# Molecular Recognition at a Head-to-Tail Stopper: A Three-Helix Minibinder on a Mixed Surface

The target is a head-to-tail stopper, a protein from the junction between the head and tail of a tailed phage.

Target sequence: MSDQRSRVLAGVTRALAEVGEDLTVSRTVTTPNPSNPTLPGVTETTVHSCRGYVYPLEKWDPSTMTRNTVTMVIMDTKSFDPPFVPERGDVVTDGRGREYRLLDRQNPRLLGDDMAFIHPTGAA

Starting minibinder sequence: SEVDELREELEDMFELVDEENGNRDAFPIFPLLFIFFKAIRKQADDDDREEIDRRMRELKRERSRAEDDDEVNRVIKKMRRYIKYYMKRLLRRQ

Predicted starting complex, target first:
Amino acid sequence: MSDQRSRVLAGVTRALAEVGEDLTVSRTVTTPNPSNPTLPGVTETTVHSCRGYVYPLEKWDPSTMTRNTVTMVIMDTKSFDPPFVPERGDVVTDGRGREYRLLDRQNPRLLGDDMAFIHPTGAA
Amino acid sequence: SEVDELREELEDMFELVDEENGNRDAFPIFPLLFIFFKAIRKQADDDDREEIDRRMRELKRERSRAEDDDEVNRVIKKMRRYIKYYMKRLLRRQ
Repeated sequence: MSDQRSRVLAGVTRALAEVGEDLTVSRTVTTPNPSNPTLPGVTETTVHSCRGYVYPLEKWDPSTMTRNTVTMVIMDTKSFDPPFVPERGDVVTDGRGREYRLLDRQNPRLLGDDMAFIHPTGAA
Repeated sequence: SEVDELREELEDMFELVDEENGNRDAFPIFPLLFIFFKAIRKQADDDDREEIDRRMRELKRERSRAEDDDEVNRVIKKMRRYIKYYMKRLLRRQ
């Protein structure tokens, strides 16, 4: 990774330290009972802290010719504790306890590396 | 200094974005630039903060109305010009 990409990553960290907030990201996985799938499975939830920023974005949708407001989450890739890469379906919780379910990622990539984790969100 | 580090980080980001310019829509760069602009705002004096707030509202509105990649790119170029302008003002005040 070039020094330039490292500086961009450091800049994202600096910017989110200044203007972001502490977030948590949780992932819930239910493992079916292998002996009897009709029985309740085992549910595990993992939780990771990170630094990020939640903001509304109004976007034009050309397929429906409408403007939609989507809540976006931008997260510092280097701020996760424990280390973690968010995915569609994960739930972000902000400092006020509001929950946002991540949709497909829209990460800015420079020379093959993600500079930030960015997701539109829907109802948790 | 924090201002000098922010300037270097921004310059590197702009250079890398320019190198990737042929990668047409790989760049949801607007949110990334937006948090950098907010970081500049936090370091600015009261008059510049007020101006930046007006610029940010303008840019968000223009981004919302953009219907194709060309319009998005024009908004991004405008945002980059504002970021450079206020970054220079921060540097001169040091």

Every structure here is modelled, and every effect on binding is a computed call, based on how a structure prediction model scored the interface; nothing has been measured, and whether any of these designs binds is unknown.

## The site and the starting interface

The target offers a helix running from about Asp3 to Val19, neighbouring strands that carry Tyr53, Tyr55, Leu57, Trp60 and Ile74, and loops around Pro108, Leu110 and Met115. The helix is mixed in character. Arg7 and Arg14 give it positive charge, while Val12, Ala15 and Leu16 form a nonpolar stretch.

The binder answers with three helices. Its helix 1 brings acidic residues to the target's arginines, helix 2 lays nonpolar side chains against the target's helix and strands, and helix 3 reaches the strand edge near the target's Glu58.

Below, the template is the best design so far. Each mutant is compared with it, and replaces it only when predicted to be better.

## Helix 1 along the target's helix and loops

The first mutant has two swaps in the binder's helix 1: tryptophan in place of Asp12 and leucine in place of Glu20. Asp12 lies against the target's Gln4 and Arg7 and forms a salt bridge with Arg7. Glu20 contacts the target's Leu111 and hydrogen-bonds to its backbone. The pair is expected to reduce affinity, so the template stays. Trp12 still touches Gln4 and Arg7, but Leu20 has only marginal contact with Arg109. A likely reason is lost polar pairing, since neither new side chain carries a charge. The two effects cannot be separated.

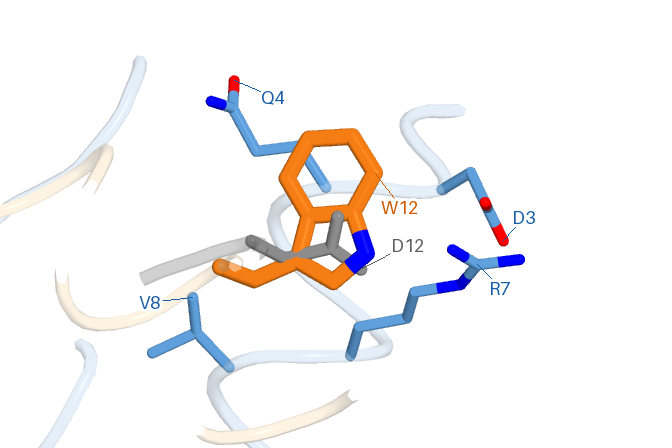
Tryptophan in place of the binder's Asp12, near the target's Asp3, Gln4, Arg7 and Val8; the old side chain is gray, the new one orange and the target's residues blue. Dashes in these pictures mark polar contacts in a single prediction; the text counts only contacts that most of the models share.

The next mutant has histidine in place of Leu16, also in helix 1. Leu16 sits among the target's Gln4, Arg5, Leu110 and Leu111. The modelled interface deteriorates, and the template is kept. His16 holds on to Leu110 alone, although the binder's Glu20 and Asn21 pick up contacts nearby. Histidine is more polar than leucine, which probably suits this leucine-lined spot less well.

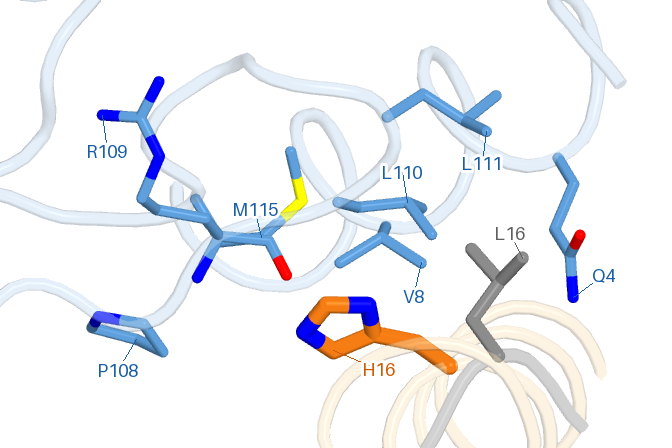
Histidine in place of the binder's Leu16, with the target's Gln4, Val8, Pro108, Arg109, Leu110, Leu111 and Met115.

One residue earlier, a mutant carries tryptophan in place of Glu15, whose side chain hydrogen-bonds to the target's Gln4. This swap too is expected to reduce affinity, and the template is unchanged. Trp15 rests on Gln4 and Leu110, but the whole pose shifts, and the binder's Glu5 and Glu20 lose contacts with the target's Arg14 and Leu111. The bulk of tryptophan may be what displaces the helix.

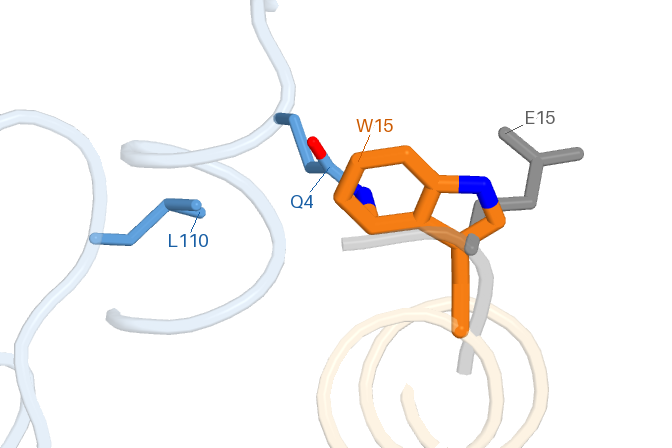
Tryptophan in place of the binder's Glu15, beside the target's Gln4 and Leu110.

## Helices 2 and 3 at the strands

Two swaps now come together: glycine in place of Pro31 in helix 2, and alanine in place of Ser64 in helix 3. Pro31 lies against the target's Tyr55 and Ile118, and Ser64 against its Glu58. The modelled interface improves, and this mutant becomes the template. Gly31 only grazes Tyr55 and Ile74. Ala64 still meets Glu58, and its backbone now hydrogen-bonds to the target's Arg67. Elsewhere, the binder's Leu6 gains contact with Arg14. The contacts do not show which swap matters more.

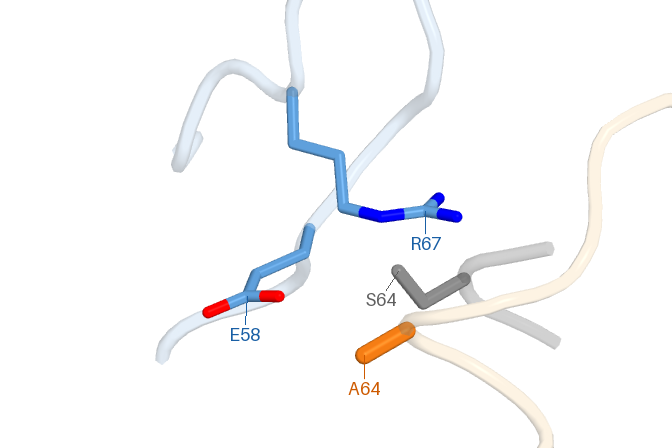
Alanine in place of the binder's Ser64, near the target's Glu58 and Arg67.

## The nonpolar positions of helices 1 and 2

The following mutant has glutamate in place of Leu6 and valine in place of Glu19, both in helix 1. Leu6 rests on the target's Arg14, while Glu19 has only marginal contact with Met1, Gln4 and Leu110. The pair is expected to reduce affinity greatly, and the template stays. The model no longer places either new side chain with confidence. Opposite charge near Arg14 might have seemed to favour the glutamate, so the contacts leave this result unexplained.

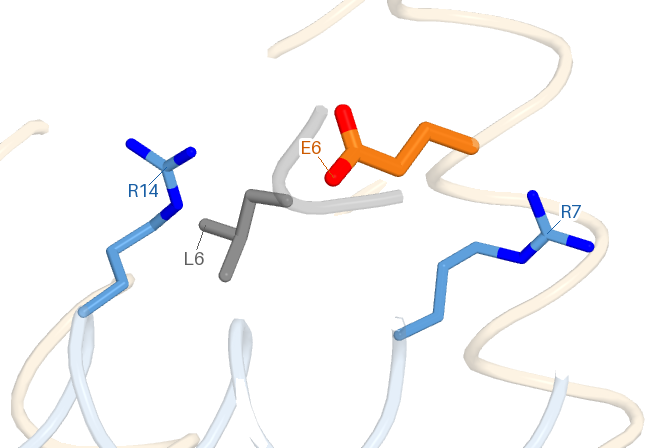
Glutamate in place of the binder's Leu6, laid onto the template's pose, with the target's Arg7 and Arg14.

Another pair puts leucine in place of Met13 in helix 1 and arginine in place of Ile35 in helix 2. Met13 touches the target's Val8, and Ile35 sits among Ala15, Leu16, Val19 and Tyr53. The modelled interface deteriorates severely, leaving the template as it was. Again the model gives no trustworthy position for the new side chains. Leucine resembles methionine, whereas arginine brings a charge to a largely nonpolar pocket, so Arg35 is the likelier problem, though the pair does not prove it.

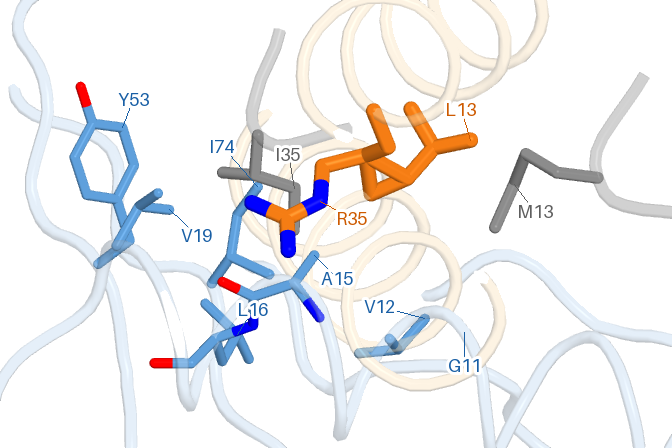
Arginine in place of the binder's Ile35 and leucine in place of Met13, laid onto the template's pose, with the target's Gly11, Val12, Ala15, Leu16, Val19, Tyr53 and Ile74.

## Around the target's Arg14 and the loop

Here aspartate stands in place of Glu9 in helix 1, and threonine in place of Lys38 in helix 2. Glu9 lies along the target's Ala10, Gly11 and Arg14 and forms a salt bridge with Arg14. Lys38 rests on Val19 and Tyr53. Together the swaps are expected to reduce affinity, and the template is retained. Asp9 keeps the salt bridge but touches only Gly11 otherwise, and Thr38 loses Tyr53. Both new side chains are shorter, which probably explains the thinner contact.

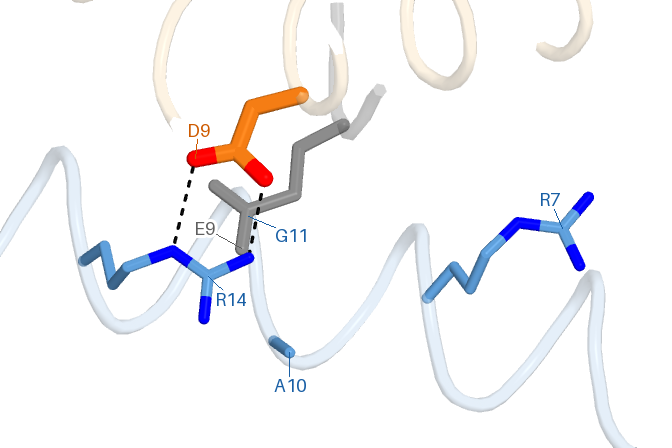
Aspartate in place of the binder's Glu9, near the target's Arg7, Ala10, Gly11 and Arg14.

A further mutant has glutamine in place of Arg24, in the loop before helix 2, and arginine in place of Phe34 in helix 2. The side chain of Arg24 hydrogen-bonds to the backbone of the target's Asn107, and Phe34 just reaches Tyr53. Predicted affinity hardly moves, and the template stays. Gln24 has no lasting contact with the target, while Arg34 lies against Tyr55. Gains and losses elsewhere are mixed, and may simply offset one another.

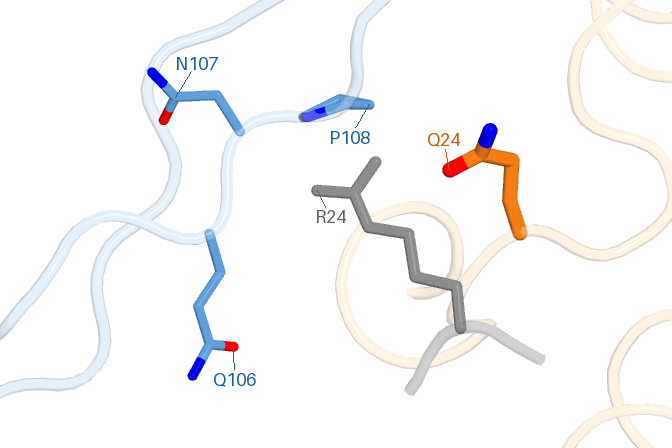
Glutamine in place of the binder's Arg24, by the target's Gln106, Asn107 and Pro108.

Position 6 returns, now on its own, with phenylalanine in place of Leu6. The leucine lies against the target's Arg14. The swap is expected to enhance affinity, and the mutant becomes the template. Phe6 keeps the contact with Arg14. Farther away, the binder's Phe30 gains Leu57 and its Ile35 gains Ile74, while its Arg63 loses contacts with Leu57 and Glu58. A larger aromatic side chain probably covers the arginine better.

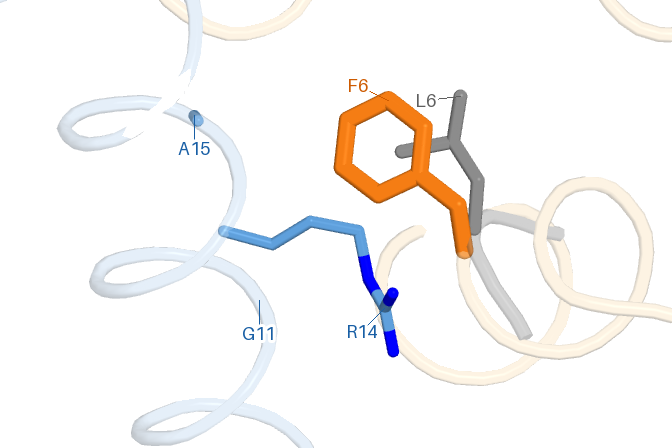
Phenylalanine in place of the binder's Leu6, with the target's Gly11, Arg14 and Ala15.

## The strand edge by helix 3

Aspartate in place of Ala64 tests the helix 3 position that faces the target's Glu58. Ala64 touches that glutamate, and its backbone hydrogen-bonds to the target's Arg67. The modelled interface stays about level, so the template does not change. Asp64 keeps both contacts, and its side chain adds a hydrogen bond to the backbone of Glu58. It also sets a second negative charge close to Glu58, which may cancel the gain.

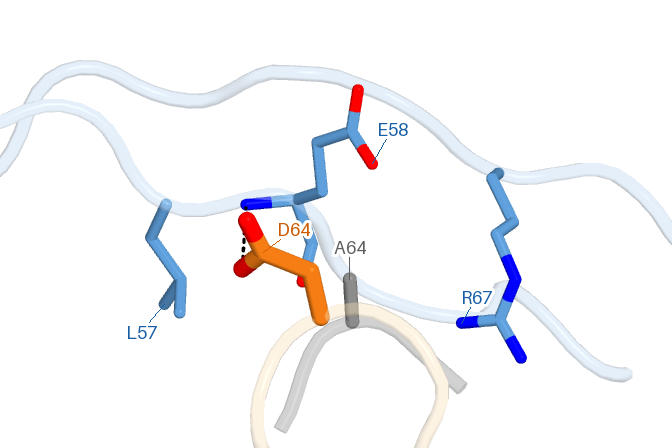
Aspartate in place of the binder's Ala64, near the target's Leu57, Glu58 and Arg67.

Just beyond helix 3, in a loop, a mutant has arginine in place of the binder's Glu67. This glutamate lies against the target's Trp60 and forms a salt bridge with the target's own Arg67. Predicted affinity is essentially unchanged, and the template remains. The binder's new arginine still rests on Trp60, but the salt bridge is gone. That bridge, at the edge of the site, seems to contribute little in the model.

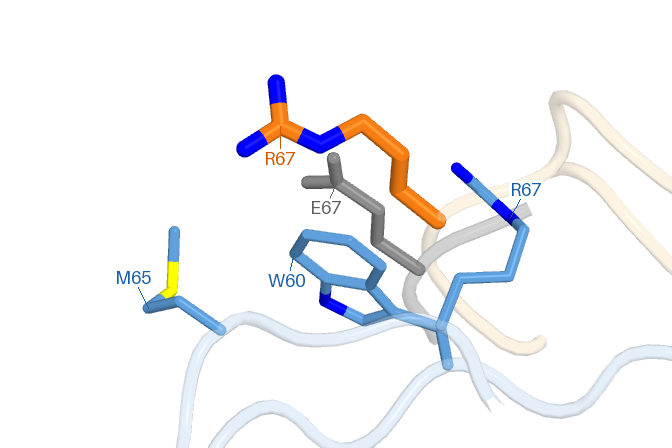
Arginine in place of the binder's Glu67, with the target's Trp60, Met65 and Arg67.

## Helix 2 in the nonpolar groove

The next pair is arginine in place of Glu9 in helix 1 and phenylalanine in place of Leu32 in helix 2. Glu9 touches the target's Arg7, Ala10 and Gly11 and forms a salt bridge with Arg14. Leu32 makes only light contact with Val12, Ile74, Ala116 and Ile118. The mutant is expected to reduce affinity greatly, and the template holds. Phe32 makes fuller contact with Val12, Pro108, Ala116 and Ile118. Arg9, however, loses the salt bridge and sits near Arg7, where like charges repel. That is the visible fault, though Phe32 cannot be cleared.

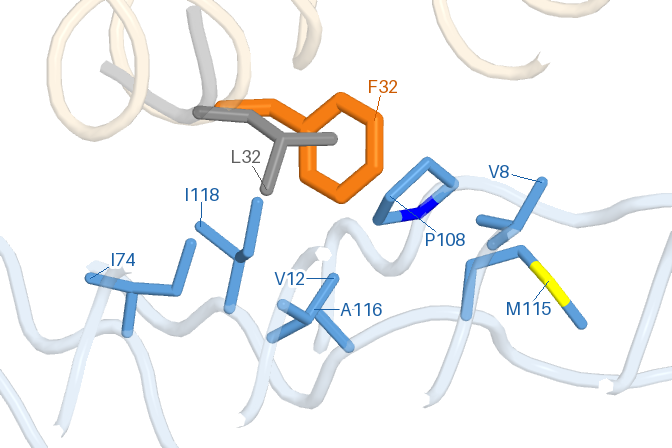
Phenylalanine in place of the binder's Leu32, among the target's Val8, Val12, Ile74, Pro108, Met115, Ala116 and Ile118.

Leucine in place of Phe36 in helix 2 comes next, along with aspartate in place of the binder's Glu67. Phe36 covers the target's Gly11 and Val12, and Glu67 has the contacts with Trp60 and Arg67 already described. The modelled interface deteriorates severely, and the template stands. Leu36 barely reaches Gly11 and Ala15. Asp67 keeps its salt bridge but leaves Trp60. Leucine is smaller than phenylalanine and probably fills the groove poorly, but the blame remains shared.

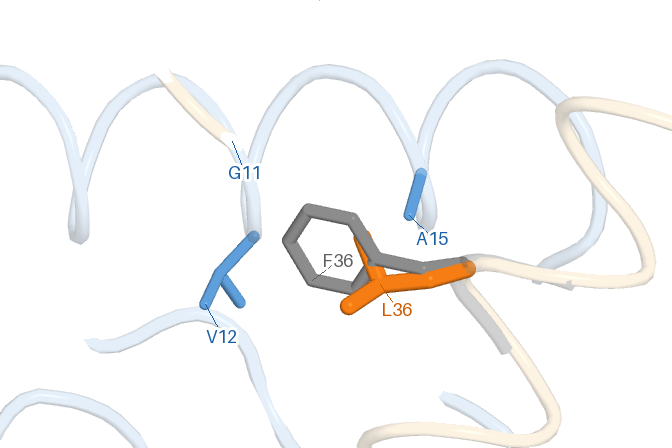
Leucine in place of the binder's Phe36, facing the target's Gly11, Val12 and Ala15.

A single swap then puts alanine in place of Lys38, the helix 2 residue resting on the target's Val19 and Tyr53. Predicted affinity is about the same, and the template is kept. Ala38 still touches Val19 but no longer meets Tyr53. The lysine's longer reach therefore seems dispensable in the model.

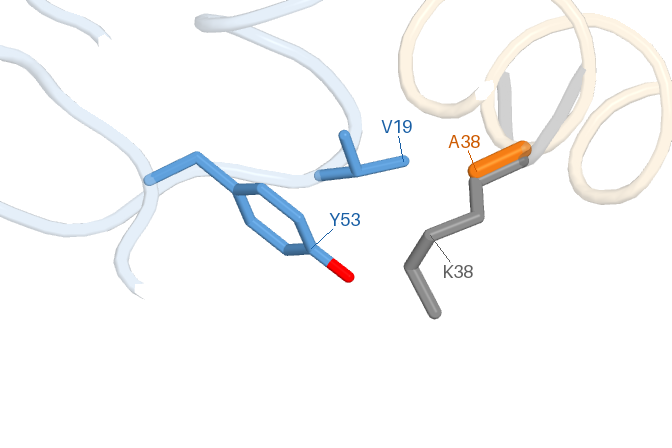
Alanine in place of the binder's Lys38, with the target's Val19 and Tyr53.

## Where helices 1 and 2 flank the target's helix

Now alanine stands in place of Glu9, and glutamine in place of Ala39 in helix 2. Glu9 still has its salt bridge with the target's Arg14, and Ala39 nestles against Ala15 and Glu18. The pair is expected to reduce affinity, and the template stays. Ala9 makes only faint contact with the target's helix. Gln39 keeps its neighbours, and its side chain hydrogen-bonds to the backbone of Ala15. Losing the negative charge at position 9 is a plausible cause, though not an isolated one.

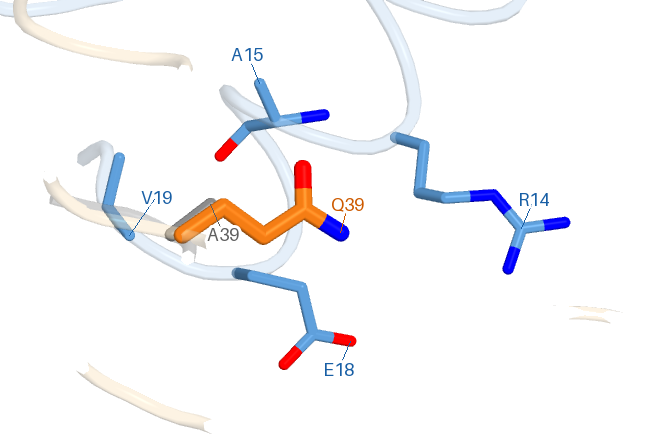
Glutamine in place of the binder's Ala39, near the target's Arg14, Ala15, Glu18 and Val19.

Another mutant has tyrosine in place of Phe36 and isoleucine in place of Arg63 in helix 3. Phe36 lies on the target's Gly11 and Val12, while Arg63 only skims Leu57 and Glu58. The modelled interface deteriorates, so the template is unchanged. Tyr36 keeps Gly11, and its side chain hydrogen-bonds to the backbone of Val12. Ile63 skims the same two residues as before. The added hydroxyl may be less welcome in a nonpolar groove, but the contacts do not settle the matter.

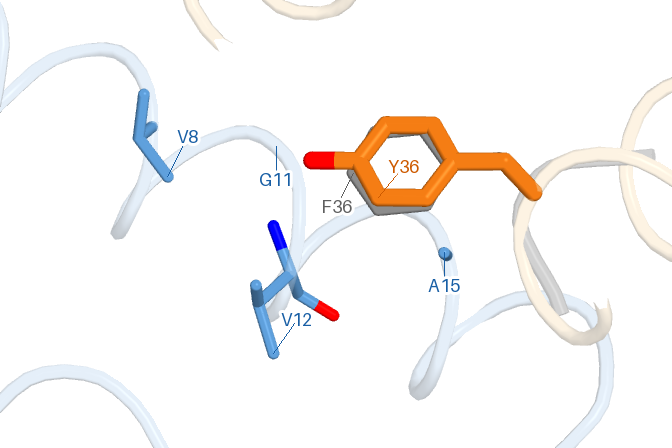
Tyrosine in place of the binder's Phe36, with the target's Val8, Gly11, Val12 and Ala15.

In helix 1, aspartate in place of Glu5 changes a residue that forms a salt bridge with the target's Arg14. The effect is predicted to be negligible, and the template stays. Asp5, one carbon shorter, has only slight contact with Arg14. The binder's Glu9 also pairs with that arginine, which may soften the loss.

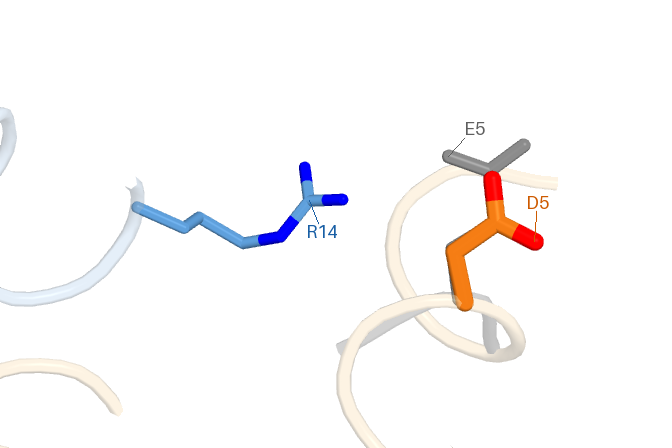
Aspartate in place of the binder's Glu5, beside the target's Arg14.

Finally, glutamine in place of Glu19 in helix 1 is combined with arginine in place of the binder's Glu67. Glu19 has no lasting contact with the target; Glu67 touches Trp60 and pairs with the target's Arg67. The mutant is expected to enhance affinity and becomes the template. Gln19 lightly touches Gln4 and Leu110, and the binder's Arg67 stays on Trp60 without the salt bridge. The binder's Arg63 now meets Leu57, and its side chain hydrogen-bonds to the backbone of Glu58. Arginine at position 67 changed little by itself, so the gain may come from Gln19 or from the combination; glutamine alone is untested.

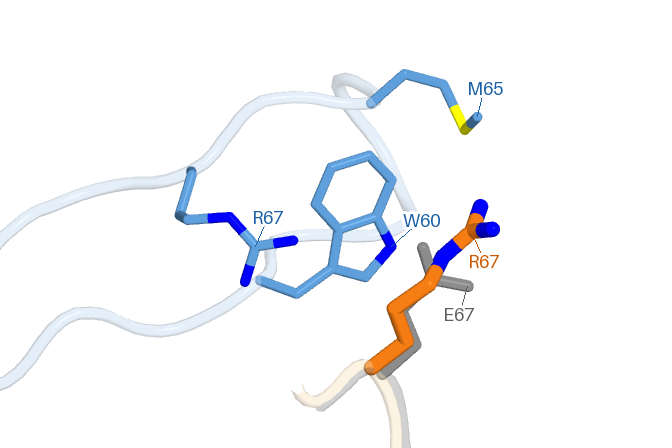
Arginine in place of the binder's Glu67, with the target's Trp60, Met65 and Arg67.

## The finished interface and what the site wants

This last template is the best design overall. It carries Phe6, Gln19, Gly31, Ala64 and Arg67, and its predicted affinity is far better than that of the starting design.

Final minibinder sequence: SEVDEFREELEDMFELVDQENGNRDAFPIFGLLFIFFKAIRKQADDDDREEIDRRMRELKRERARARDDDEVNRVIKKMRRYIKYYMKRLLRRQ

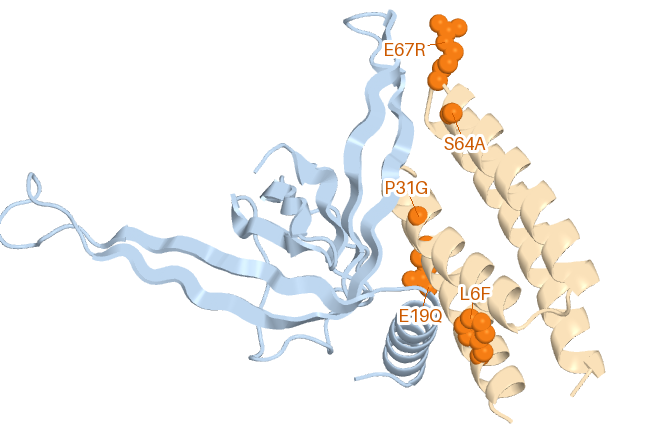
The whole final complex, with the target in pale blue, the binder in pale orange and the side chains that differ from the start as orange spheres.

The predictions favor a binder that meets the target's helix with two kinds of chemistry. Near Arg7 and Arg14 they favor negative charge. Glutamate at position 9 looks best: aspartate, alanine and arginine all accompany a loss, although always beside a second swap. Asp12 pairs with Arg7, and its one replacement also came in a losing pair. Position 5 tolerates a shorter acid. At position 6 the evidence is cleaner, because phenylalanine against Arg14 improves on leucine by itself.

Toward the target's Leu110, the predictions favor leucine over histidine at position 16, and glutamate over bulky tryptophan at position 15. Both comparisons are single swaps.

In the groove formed by Gly11, Val12, Ala15, Leu16, Val19 and Tyr53, they favor nonpolar side chains: isoleucine at position 35 and phenylalanine at position 36. Leucine and tyrosine both fare worse at 36, but every test at these two positions included another change.

The edge is more forgiving. Positions 38 and 64 accept single swaps with little predicted effect, and so does 67, where contact with Trp60 seems to matter more than the salt bridge. Glycine at 31 and alanine at 64 arrived together, so their shares of the gain remain open.

What the predictions advise against is positive charge facing the target's arginines, charge placed in the nonpolar groove, and bulk that pushes helix 1 out of position. New contacts alone are a poor guide, since several losing mutants gained some.